A minibinder against an Endozoicomonas integron integrase

The binder covered a largely helical surface of the integron integrase from Endozoicomonas, shown here as what may be a single domain. A hydrophobic patch ran through this surface, with arginines and histidines at one end and an aspartate at the other. All structures and effects described here came from a prediction model, so real binding may differ.

Target sequence: MLLGLYHVNELPHLSSLITYPCSRFYKIVLDYNRFLRTVFNPTHKLPVQLMYGSGLRLMECLRLRIKDIDFNRKAILVRSGKGNKDRVTVLPDPLIPGLKARISEVRFLHTMDKEAGFGEVWMPDSLAKKYPSEAKSLHWQYLFCSHKRSTDPRDGRERRHHIDNSTLQRAVKRAIKLSGIEKKGSCHTFRHSFATHLLDDGYDIRTVQELLGHKDLKTTQIYTHVLNRGGHAVKSPLCKI

Starting binder: MEEMIREAERLLEIVYKAGEDDLFILGDLYLRLMIRAFAKGSSEEEIYQYFKAFKKLVDDWERENQ

A model of the two together, with the target as the first chain:
């Protein structure tokens, strides 16, 4: 069952849904701490923590560049793919030390790559033309880069790309199964848990939609919500663990 | 109210068949808000606004995927 929550014959009237335990909807929310213990590969833990703590889609997480992490504003810039606006989401305070350590690891790999005659990262054509030297800069490197370089099929150049998405997906599915929390789950389960926990914490649905990248609001308004620390700033559900 | 509930159930079936994770997440959030509003004794207008947002979400998805 793809969604696994209910069937047509099992859907009660809305008034009946109120009297049933909300457990059918609530049980797709992960016990984060129990799950994280089953992620054996340490290179997978931080991506998982970001998907839950910041509400990132799998590919948004894997495509993060070092420059997208704003430690001063405690925010993450999420670059939209086709046809949509960029968004800003929360950077969970508990992840800051791990993120800084990861950046140091990428710096080491990048230095080694440059000494070996490499060091370019893939850039979209328009950005490569506009900023020709940035492909070799540290801040444009993928945060979750692969442990080895590979040949880019687009132009035959050897580059250090991000971690393969299929590998992370399989590791997550295995970890969810091993944790015993849920029969089925995927990387999207973390975004669902992020959204649900924020809604449970009393944040407005419009704010949650904007952090997830679903609503057409002005970027300045979203940025204000994330950066406003005076009591209106959104706290990651990861901060409460 | 009965028509709104029947339509909400139809929309959930579309969400199930679609298999789209973002559609499912938002649909579930609006359904949670409808259920909570009903349990709190909120006005029918407030419940209907959540339903309207849910319906728009699903209708927009269907247009983009035809």
């Amino acid at each position: 069952m793809l969604l696994g929550l209910y069937h047509v014959n099992e859907l009660p009237h809305l008034s009946s849904l109120i009297t049933y335990p909300c457990s059918r909807f609530y049980k797709i929310v992960l016990d984060y701490n129990r799950f994280l213990r089953t992620v054996f590969n340490p290179t997978h833990k931080l991506p998982v923590q970001l998907m839950y703590g910041s509400g990132l889609r799998l590919m948004e997480c894997l495509r993060l560049r070092i420059k997208d992490i704003d430690f001063n504003r405690k925010a993450i810039l999420v670059r939209s793919g086709k046809g949509n606006k960029d968004r800003v989401t929360v950077l969970p305070d508990p992840l800051i030390p791990g993120l800084k350590a990861r950046i140091s690891e990428v710096r080491f790999l990048h230095t080694m790559d440059k000494e070996a005659g490499f060091g370019e990262v893939w850039m979209p054509d328009s950005l490569a033309k506009k900023y020709p030297s940035e492909a070799k800069s540290l801040h444009w490197q993928y945060l979750f880069c692969s442990h080895k370089r590979s040949t880019d099929p687009r132009d035959g150049r050897e580059r250090r790309h991000h971690i393969d998405n299929s590998t992370l997906q399989r590791a997550v599915k295995r970890a969810i199964k091993l944790s015993g929390i849920e029969k089925k789950g995927s990387c999207h389960t973390f975004r669902h848990s992020f959204a649900t926990h924020l809604l449970d914490d009393g944040y407005d649905i419009r704010t949650v939609q904007e952090l997830l990248g679903h609503k057409d609001l002005k970027t300045t308004q979203i940025y204000t919500h994330v950066l406003n620390r005076g009591g209106h700033a959104v706290k990651s559900p990861l901060c409460k663990i | 109210m009965e028509e709104m509930i029947r339509e909400a159930e139809r929309l959930l079936e579309i969400v199930y068949k679609a298999g789209e994770d973002d559609l499912f997440i938002l649909g579930d959030l609006y359904l949670r808000l409808m259920i909570r509003a009903f349990a709190k004794g909120s006005s029918e207008e407030e419940i209907y606004q959540y339903f309207k947002a849910f319906k728009k979400l699903v209708d927009d998805w269907e247009r983009e995927n035809q």

The starting binder had three helices and made most of its contacts through the second. Its Leu29 and Leu33 lay against the target's Leu199 and Ile205. To either side, binder Asp22 formed salt bridges with target Arg57 and Arg191, and binder Arg36 formed one with target Asp200. Each candidate was made from the running best and compared with it.

The predicted effect of Leu26→Asp was stronger binding. The leucine, in the binder's second helix, had packed against the target's Gln209 and His214. Aspartate kept that packing and hydrogen bonded to both, so it probably suited these polar neighbours better. The binder also shifted, bringing its Arg32 against target Leu199. This candidate became the running best.

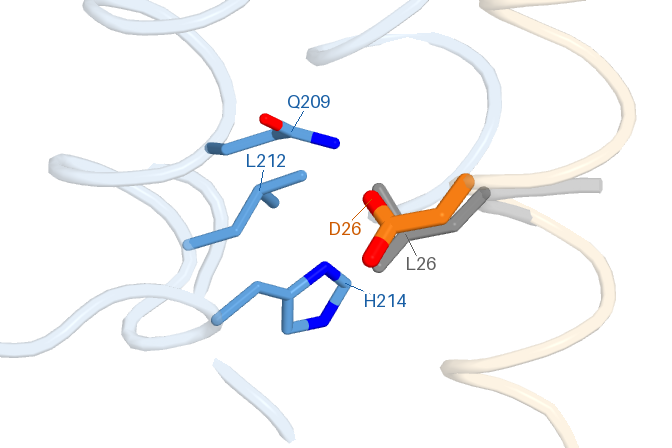
Leu26→Asp beside target Gln209, Leu212 and His214, with the old side chain in gray, the new one in orange and target residues in blue. These views use one predicted model apiece and draw its polar contacts as dashes; only those that persist from model to model count as bonds in the text.

Binding was next evaluated for Asp21→Tyr/Lys40→Arg, which hurt predicted affinity badly. Both positions were in the second helix, where Asp21 had hydrogen bonded to the target's His188 and Lys40 had no steady partner. The model could not place this candidate reliably, leaving the cause unclear.

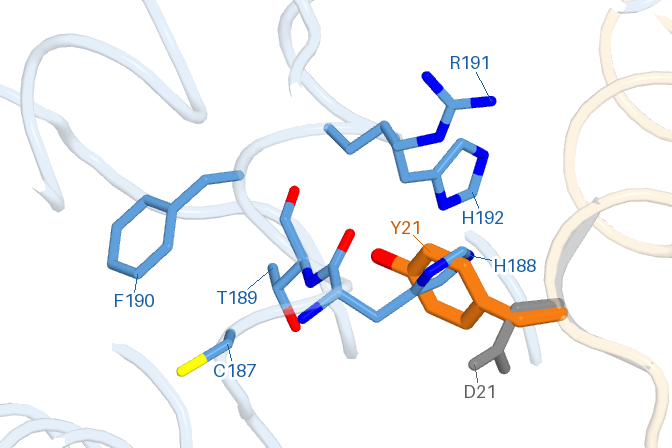
Asp21→Tyr near target His188, Arg191 and His192, with the variant laid onto the earlier pose.

With Asp28→Glu/Leu31→Gln, computed affinity fell far below the running best. Binder Asp28 had hydrogen bonded to the target's His192 and packed against its Phe25, while binder Leu31 had rested on target Leu17 and Pro21. No dependable complex emerged. A longer acid and a polar replacement for leucine could each have disturbed this face of the second helix.

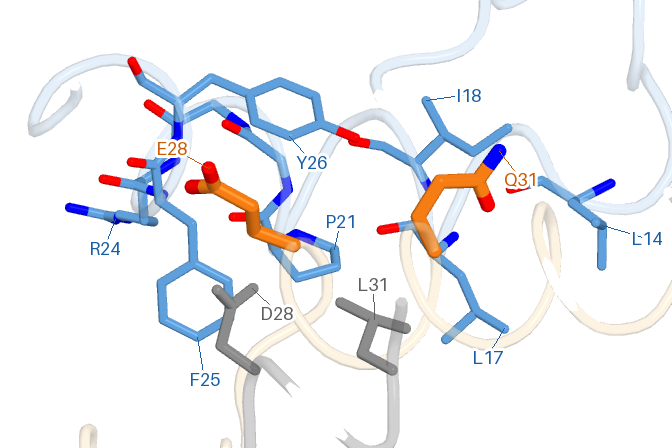
Asp28→Glu/Leu31→Gln near target Leu17, Pro21 and Phe25, with the variant overlaid on the earlier pose.

The effect of Asp22→Lys/Ile25→Lys/Leu29→Ile/Phe38→Ile was predicted to be much weaker binding. The binding mode became uncertain, but charge repulsion was a plausible contributor. The lysines replaced an acid paired with target Arg57 and Arg191, and an isoleucine packed against target Arg191 and His192. The other substitutions reshaped the binder's central leucine and a phenylalanine that had touched target His13 and Leu14.

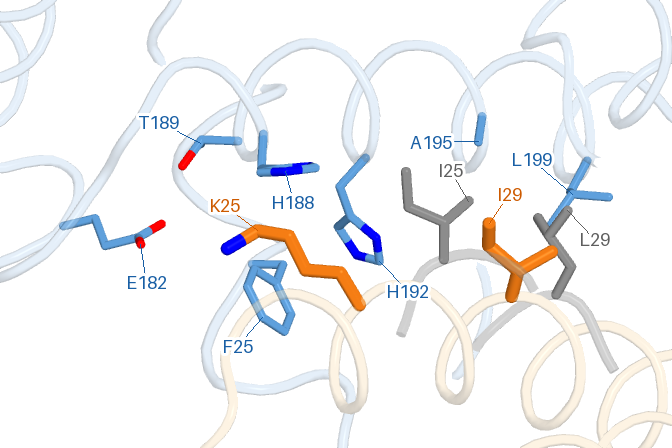
Ile25→Lys and Leu29→Ile near target His188, His192, Ala195 and Leu199.

When Phe24→Tyr/Asp28→Glu/Leu31→Tyr/Ile35→Val was evaluated, it hurt modelled binding. Binder Glu28 kept the hydrogen bond to target His192, but neither it nor Tyr24 packed against target Phe25 as their predecessors had. Binder Tyr31 and Val35 only grazed the target, giving up packing on its Leu17, Pro21, Tyr6 and Ile18. The binder moved, and its first helix lost contacts too. Thinner packing probably accounted for the decline.

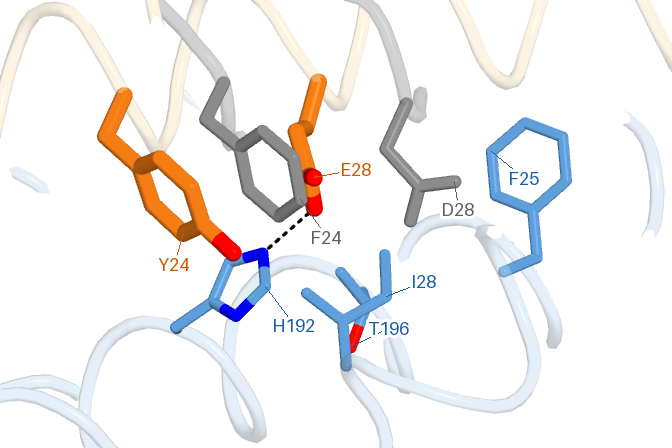
Asp28→Glu and Phe24→Tyr beside target Phe25, Ile28, His192 and Thr196.

For Asp21→Tyr/Phe38→Lys/Lys40→Arg/Ile47→Val, predicted affinity improved over the running best. Binder Tyr21 packed against target His188 without the old hydrogen bond, and Lys38 let go of target His13 and Leu14. Position 40, and position 47 in the third helix, still had no steady partner. The binder settled differently, with its Leu29 now reaching target Val208. Since Asp21→Tyr/Lys40→Arg had fared badly before, Lys38, Val47 or both apparently made the difference, though the contacts did not show how. All four were carried forward.

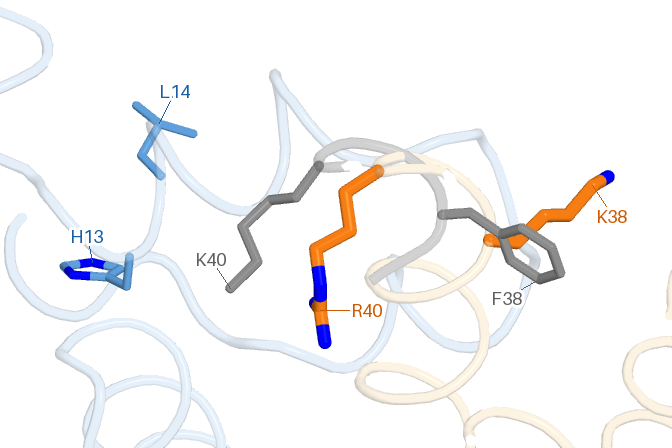
Phe38→Lys and Lys40→Arg, drawn with target His13 and Leu14.

The predicted consequence of Ile25→Glu/Asp26→Ile was far weaker binding. Binder Glu25 gained a salt bridge to target Arg191 and a hydrogen bond to target His214, but binder Asp22 lost those same interactions, so the new acid seemed merely to displace its neighbour. The old packing of Ile25 on target Arg191 and His192 disappeared as the binder shifted. Binder Ile26 still touched target Gln209 and His214 but could not hydrogen bond to them.

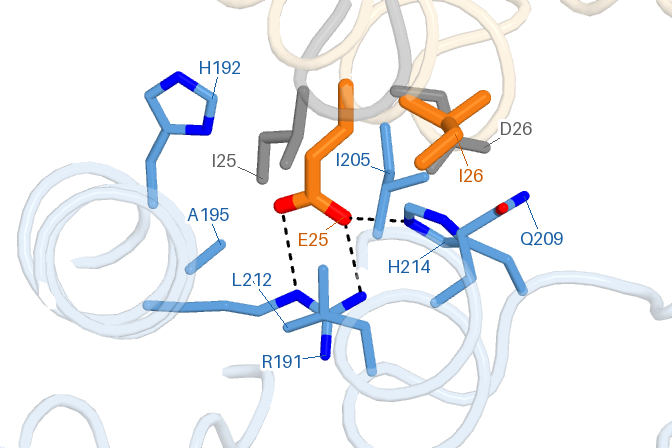
Ile25→Glu/Asp26→Ile among target Arg191, His192, Gln209 and His214.

Evaluated on its own, Leu57→Gln greatly hurt computed binding. This third-helix leucine had made no steady contact, and the glutamine only brushed target Lys215. The binder moved, however, and its Asp26 lost the hydrogen bond to target Gln209. The effect was probably indirect, and the contacts hardly explained its size.

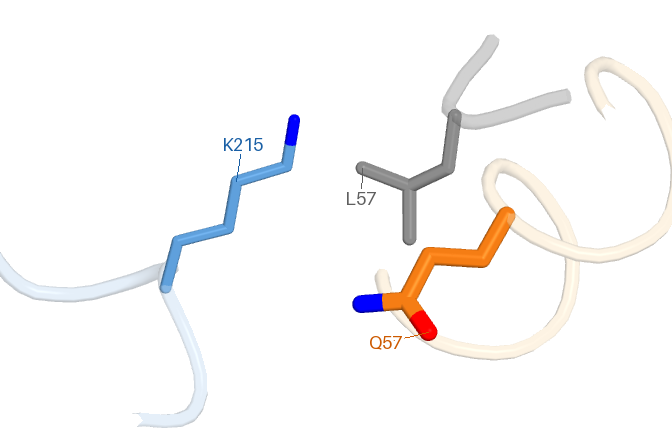
Leu57→Gln next to target Lys215.

With Glu9→Ser/Asp26→Leu/Leu29→Lys/Arg32→Ile, predicted affinity dropped steeply. The model found no convincing placement. Binder Glu9, in the first helix, had lacked a steady partner, but Asp26 had supplied hydrogen bonds and Arg32 had lain across target Tyr26, Thr196 and Leu199. Binder Lys29 would also have put a charge into the hydrophobic patch, which is usually costly.

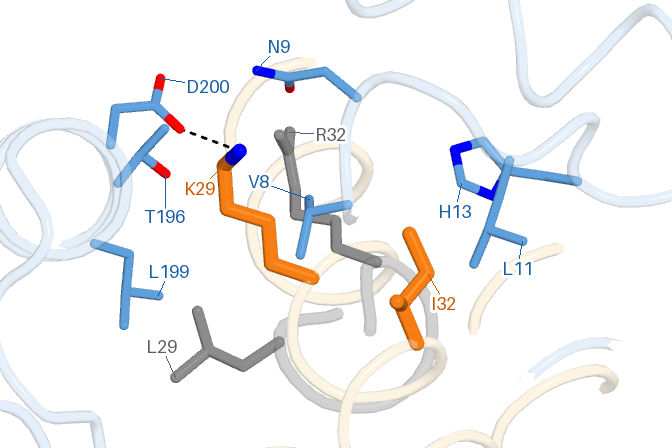
Leu29→Lys and Arg32→Ile, drawn with target residues including Thr196, Leu199 and Asp200.

The computed result of Leu33→Ala/Ile35→Val was weaker binding. Binder Leu33 had packed against target Leu199 and Ile205, whereas alanine scarcely reached Ile205. Binder Val35 gained a contact with target Tyr20, and binder Tyr50 met target Ile205, but these apparently did not make up for the missing leucine.

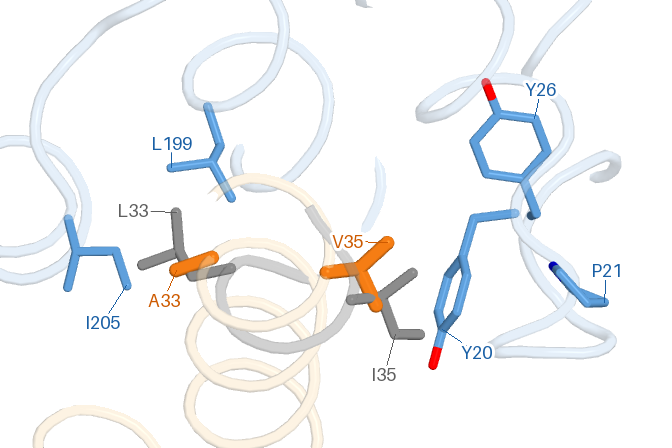
Leu33→Ala/Ile35→Val with target Tyr20, Pro21, Leu199 and Ile205.

Binding was evaluated for Glu13→Tyr, which neither helped nor hurt predicted affinity appreciably. The first-helix glutamate had no steady partner, while tyrosine packed against target Leu14. The binder shifted and its Leu29 lost target Val208, perhaps cancelling any gain. The substitution was not kept.

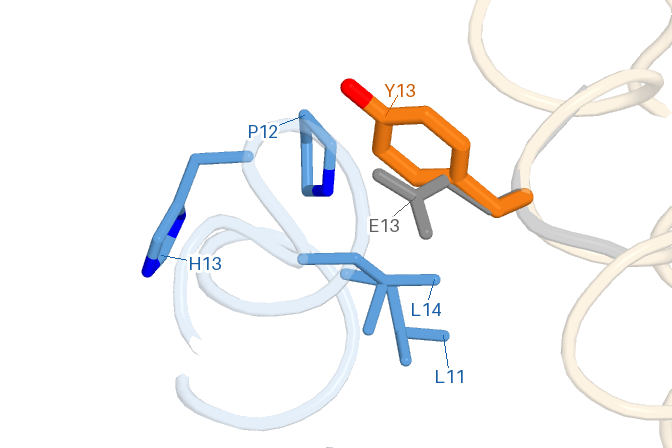
Glu13→Tyr near target Pro12, His13 and Leu14, with the old binder laid onto the new pose.

For Phe24→Ile/Arg36→Ile, computed affinity was greatly diminished. Binder Phe24 had packed against target Phe25 and His192, and binder Arg36 had paired with target Asp200 while hydrogen bonding to the backbone of Leu199. No reliable complex was obtained. Isoleucine offers neither a flat ring nor a charged tip, so either loss could have mattered.

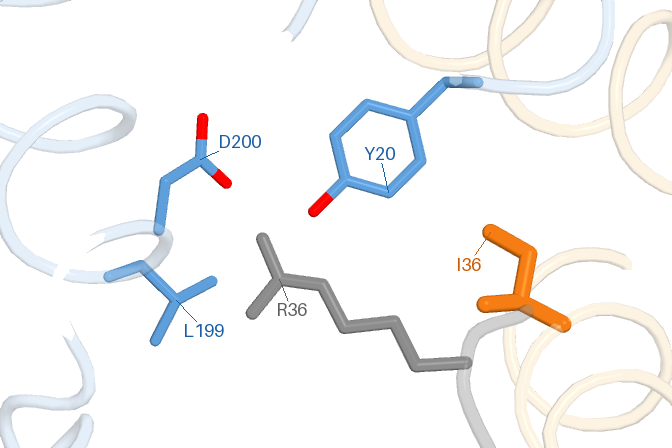
Arg36→Ile near target Tyr20, Leu199 and Asp200, with the variant superposed on the earlier pose.

The effect of Glu9→Phe/Phe24→Trp/Arg32→Tyr/Arg36→His was predicted to be much weaker binding. Here too the model could not settle on an arrangement. Tryptophan may have been too bulky between target Phe25 and His192, and tyrosine may have fitted poorly where the flexible Arg32 had lain. Histidine, shorter and mostly uncharged, was unlikely to preserve the salt bridge to target Asp200.

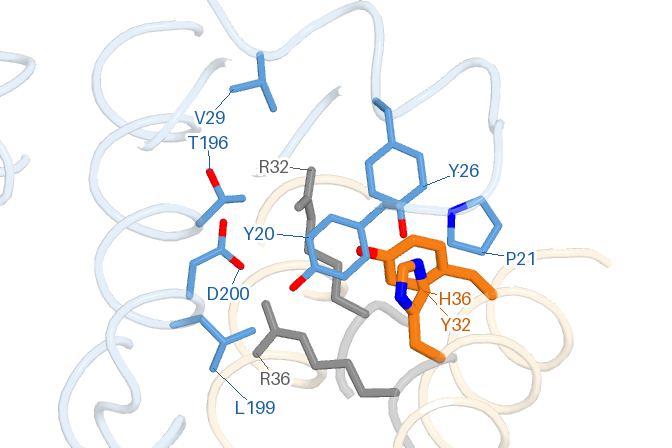
Arg32→Tyr and Arg36→His near target Tyr26, Thr196, Leu199 and Asp200, with the variant laid onto the earlier pose.

On evaluation, Phe24→Leu/Leu29→Val hurt predicted binding severely. Binder Leu24 kept target Phe25 but lost His192. Binder Val29 still reached target Leu199 and Ile205, but no longer Ala195, Thr196 or Val208. Both replacements were hydrophobic but smaller, which suggested that this surface needed size and shape as well as nonpolar character.

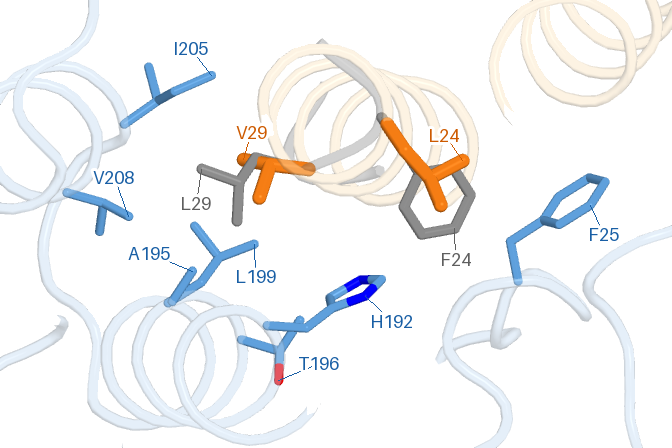
Leu29→Val and Phe24→Leu against target Phe25, His192, Ala195, Leu199, Ile205 and Val208.

With Tyr16→Lys/Asp26→Leu/Tyr30→His/Arg32→Glu, modelled affinity ended far below the running best. The binder's position could not be determined with confidence. Its Tyr16 had made no steady contact, but Asp26 and Tyr30 had both hydrogen bonded to target Gln209, and Tyr30 had packed against Ile205. Binder Glu32 would also have placed an acid near target Asp200. No single cause could be separated out.

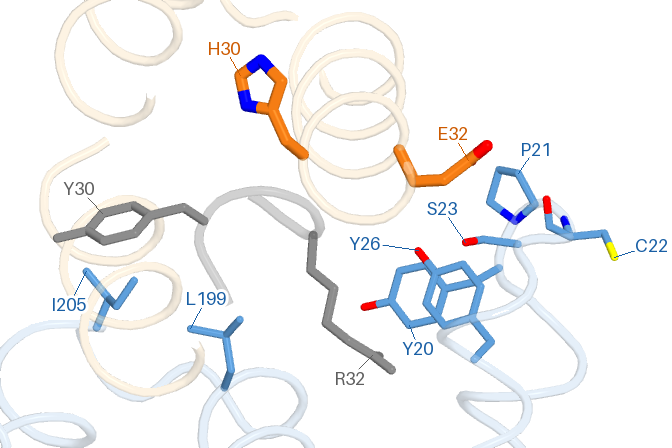
Arg32→Glu and Tyr30→His near target Tyr26, Leu199 and Ile205, with the variant overlaid on the earlier pose.

The modelled effect of Ser43→Pro/Leu57→Gln was stronger binding. Position 43, in the loop between the binder's second and third helices, had no steady target contact before or after, and Gln57 only brushed target Gln209. Because Leu57→Gln alone had been strongly unfavorable, proline made the difference in this pairing, perhaps by stiffening the loop and steadying the helices. The contacts themselves offered no explanation. Both substitutions entered the running best.

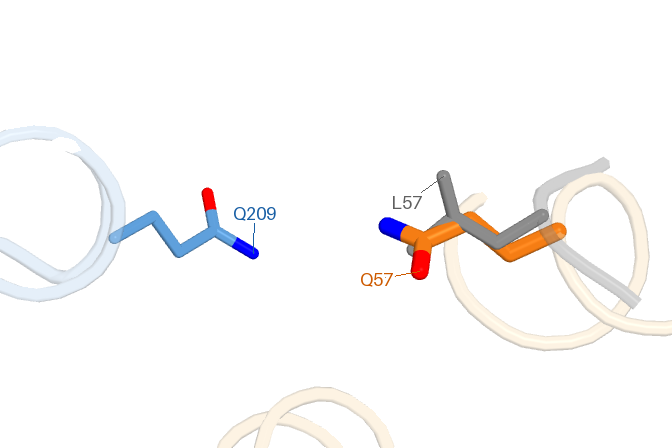
Leu57→Gln next to target Gln209.

Binding was then evaluated for Asp26→Glu/Tyr30→Asn/Leu31→Phe/Ile35→Tyr, which hurt computed affinity. Binder Glu26 preserved the hydrogen bonds to target Gln209 and His214, but Asn30 lost the one to Gln209 and hardly reached Ile205. Binder Phe31 gained target Pro21, while Tyr35 kept Pro21 and lost Tyr20. Binder Leu29 also slipped off target Val208. Poorer coverage of the hydrophobic patch was a plausible cause.

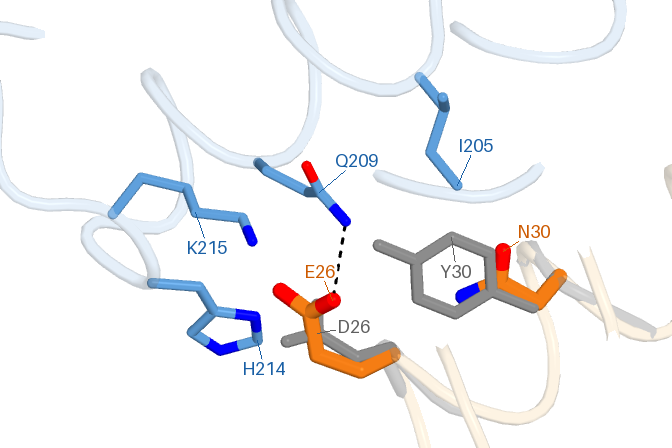
Asp26→Glu and Tyr30→Asn beside target Ile205, Gln209, His214 and Lys215.

For Tyr16→Glu/Tyr21→Asn/Asp22→Phe/Leu29→Pro, predicted affinity fell sharply. No trustworthy complex was produced. The binder's two tyrosines had by then been packing against target Phe25 and His188, respectively, and phenylalanine could not replace the salt bridges of Asp22. Proline at position 29 probably also distorted the main binding helix at its centre.

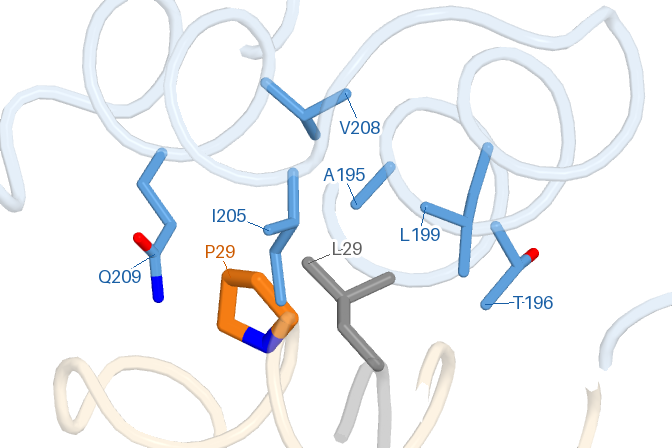
Leu29→Pro near target Ala195, Thr196, Leu199, Ile205 and Val208, with the variant laid onto the earlier pose.

The best design overall was the Ser43→Pro/Leu57→Gln candidate, which differed from the start by Asp21→Tyr/Leu26→Asp/Phe38→Lys/Lys40→Arg/Ser43→Pro/Ile47→Val/Leu57→Gln. It was predicted to bind far better than the starting binder, with a confidently modelled interface.

Final binder: MEEMIREAERLLEIVYKAGEYDLFIDGDLYLRLMIRAKARGSPEEEVYQYFKAFKKQVDDWERENQ

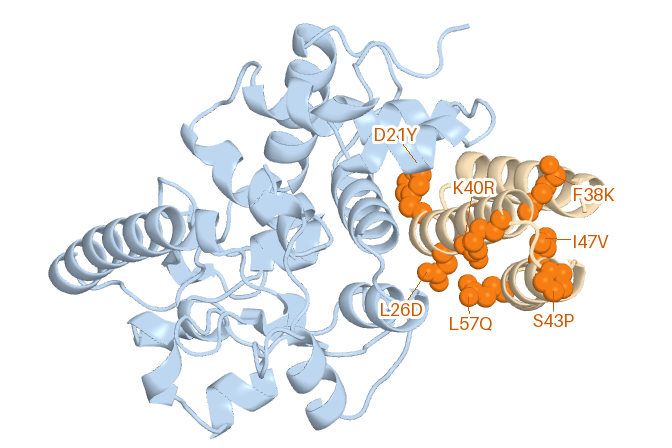
The final complex, with the target in pale blue, the binder in pale orange and side chains that differ from the start as orange spheres.

Taken together, the predictions favored a helix with full-sized hydrophobic side chains in the middle and matched charges at either end. Binder Leu29 and Leu33 covered the patch around target Leu199 and Ile205, with Tyr30 linking Ile205 to Gln209. Binder Phe24 lay against target Phe25 and His192, and Ile25 against Arg191 and His192. At one end, the model favored an acid at binder position 22 for target Arg57 and Arg191, and aspartate at 26 for Gln209 and His214. Binder Asp28 hydrogen bonded to target His192, and farther along Arg32 lay over Thr196 and Leu199 while Arg36 paired with Asp200. The first helix added Leu12 and Tyr16 against target Phe25, and Glu13 against target Arg24.

The predictions argued against shrinking or charging the central hydrophobic residues, bringing lysines up to the target's arginines, and removing the polar anchors. Most of those substitutions came in groups, so the support for aspartate over leucine at position 26 was the most direct. Positions with little target contact also moved the predictions considerably, and were best judged together with the substitutions accompanying them.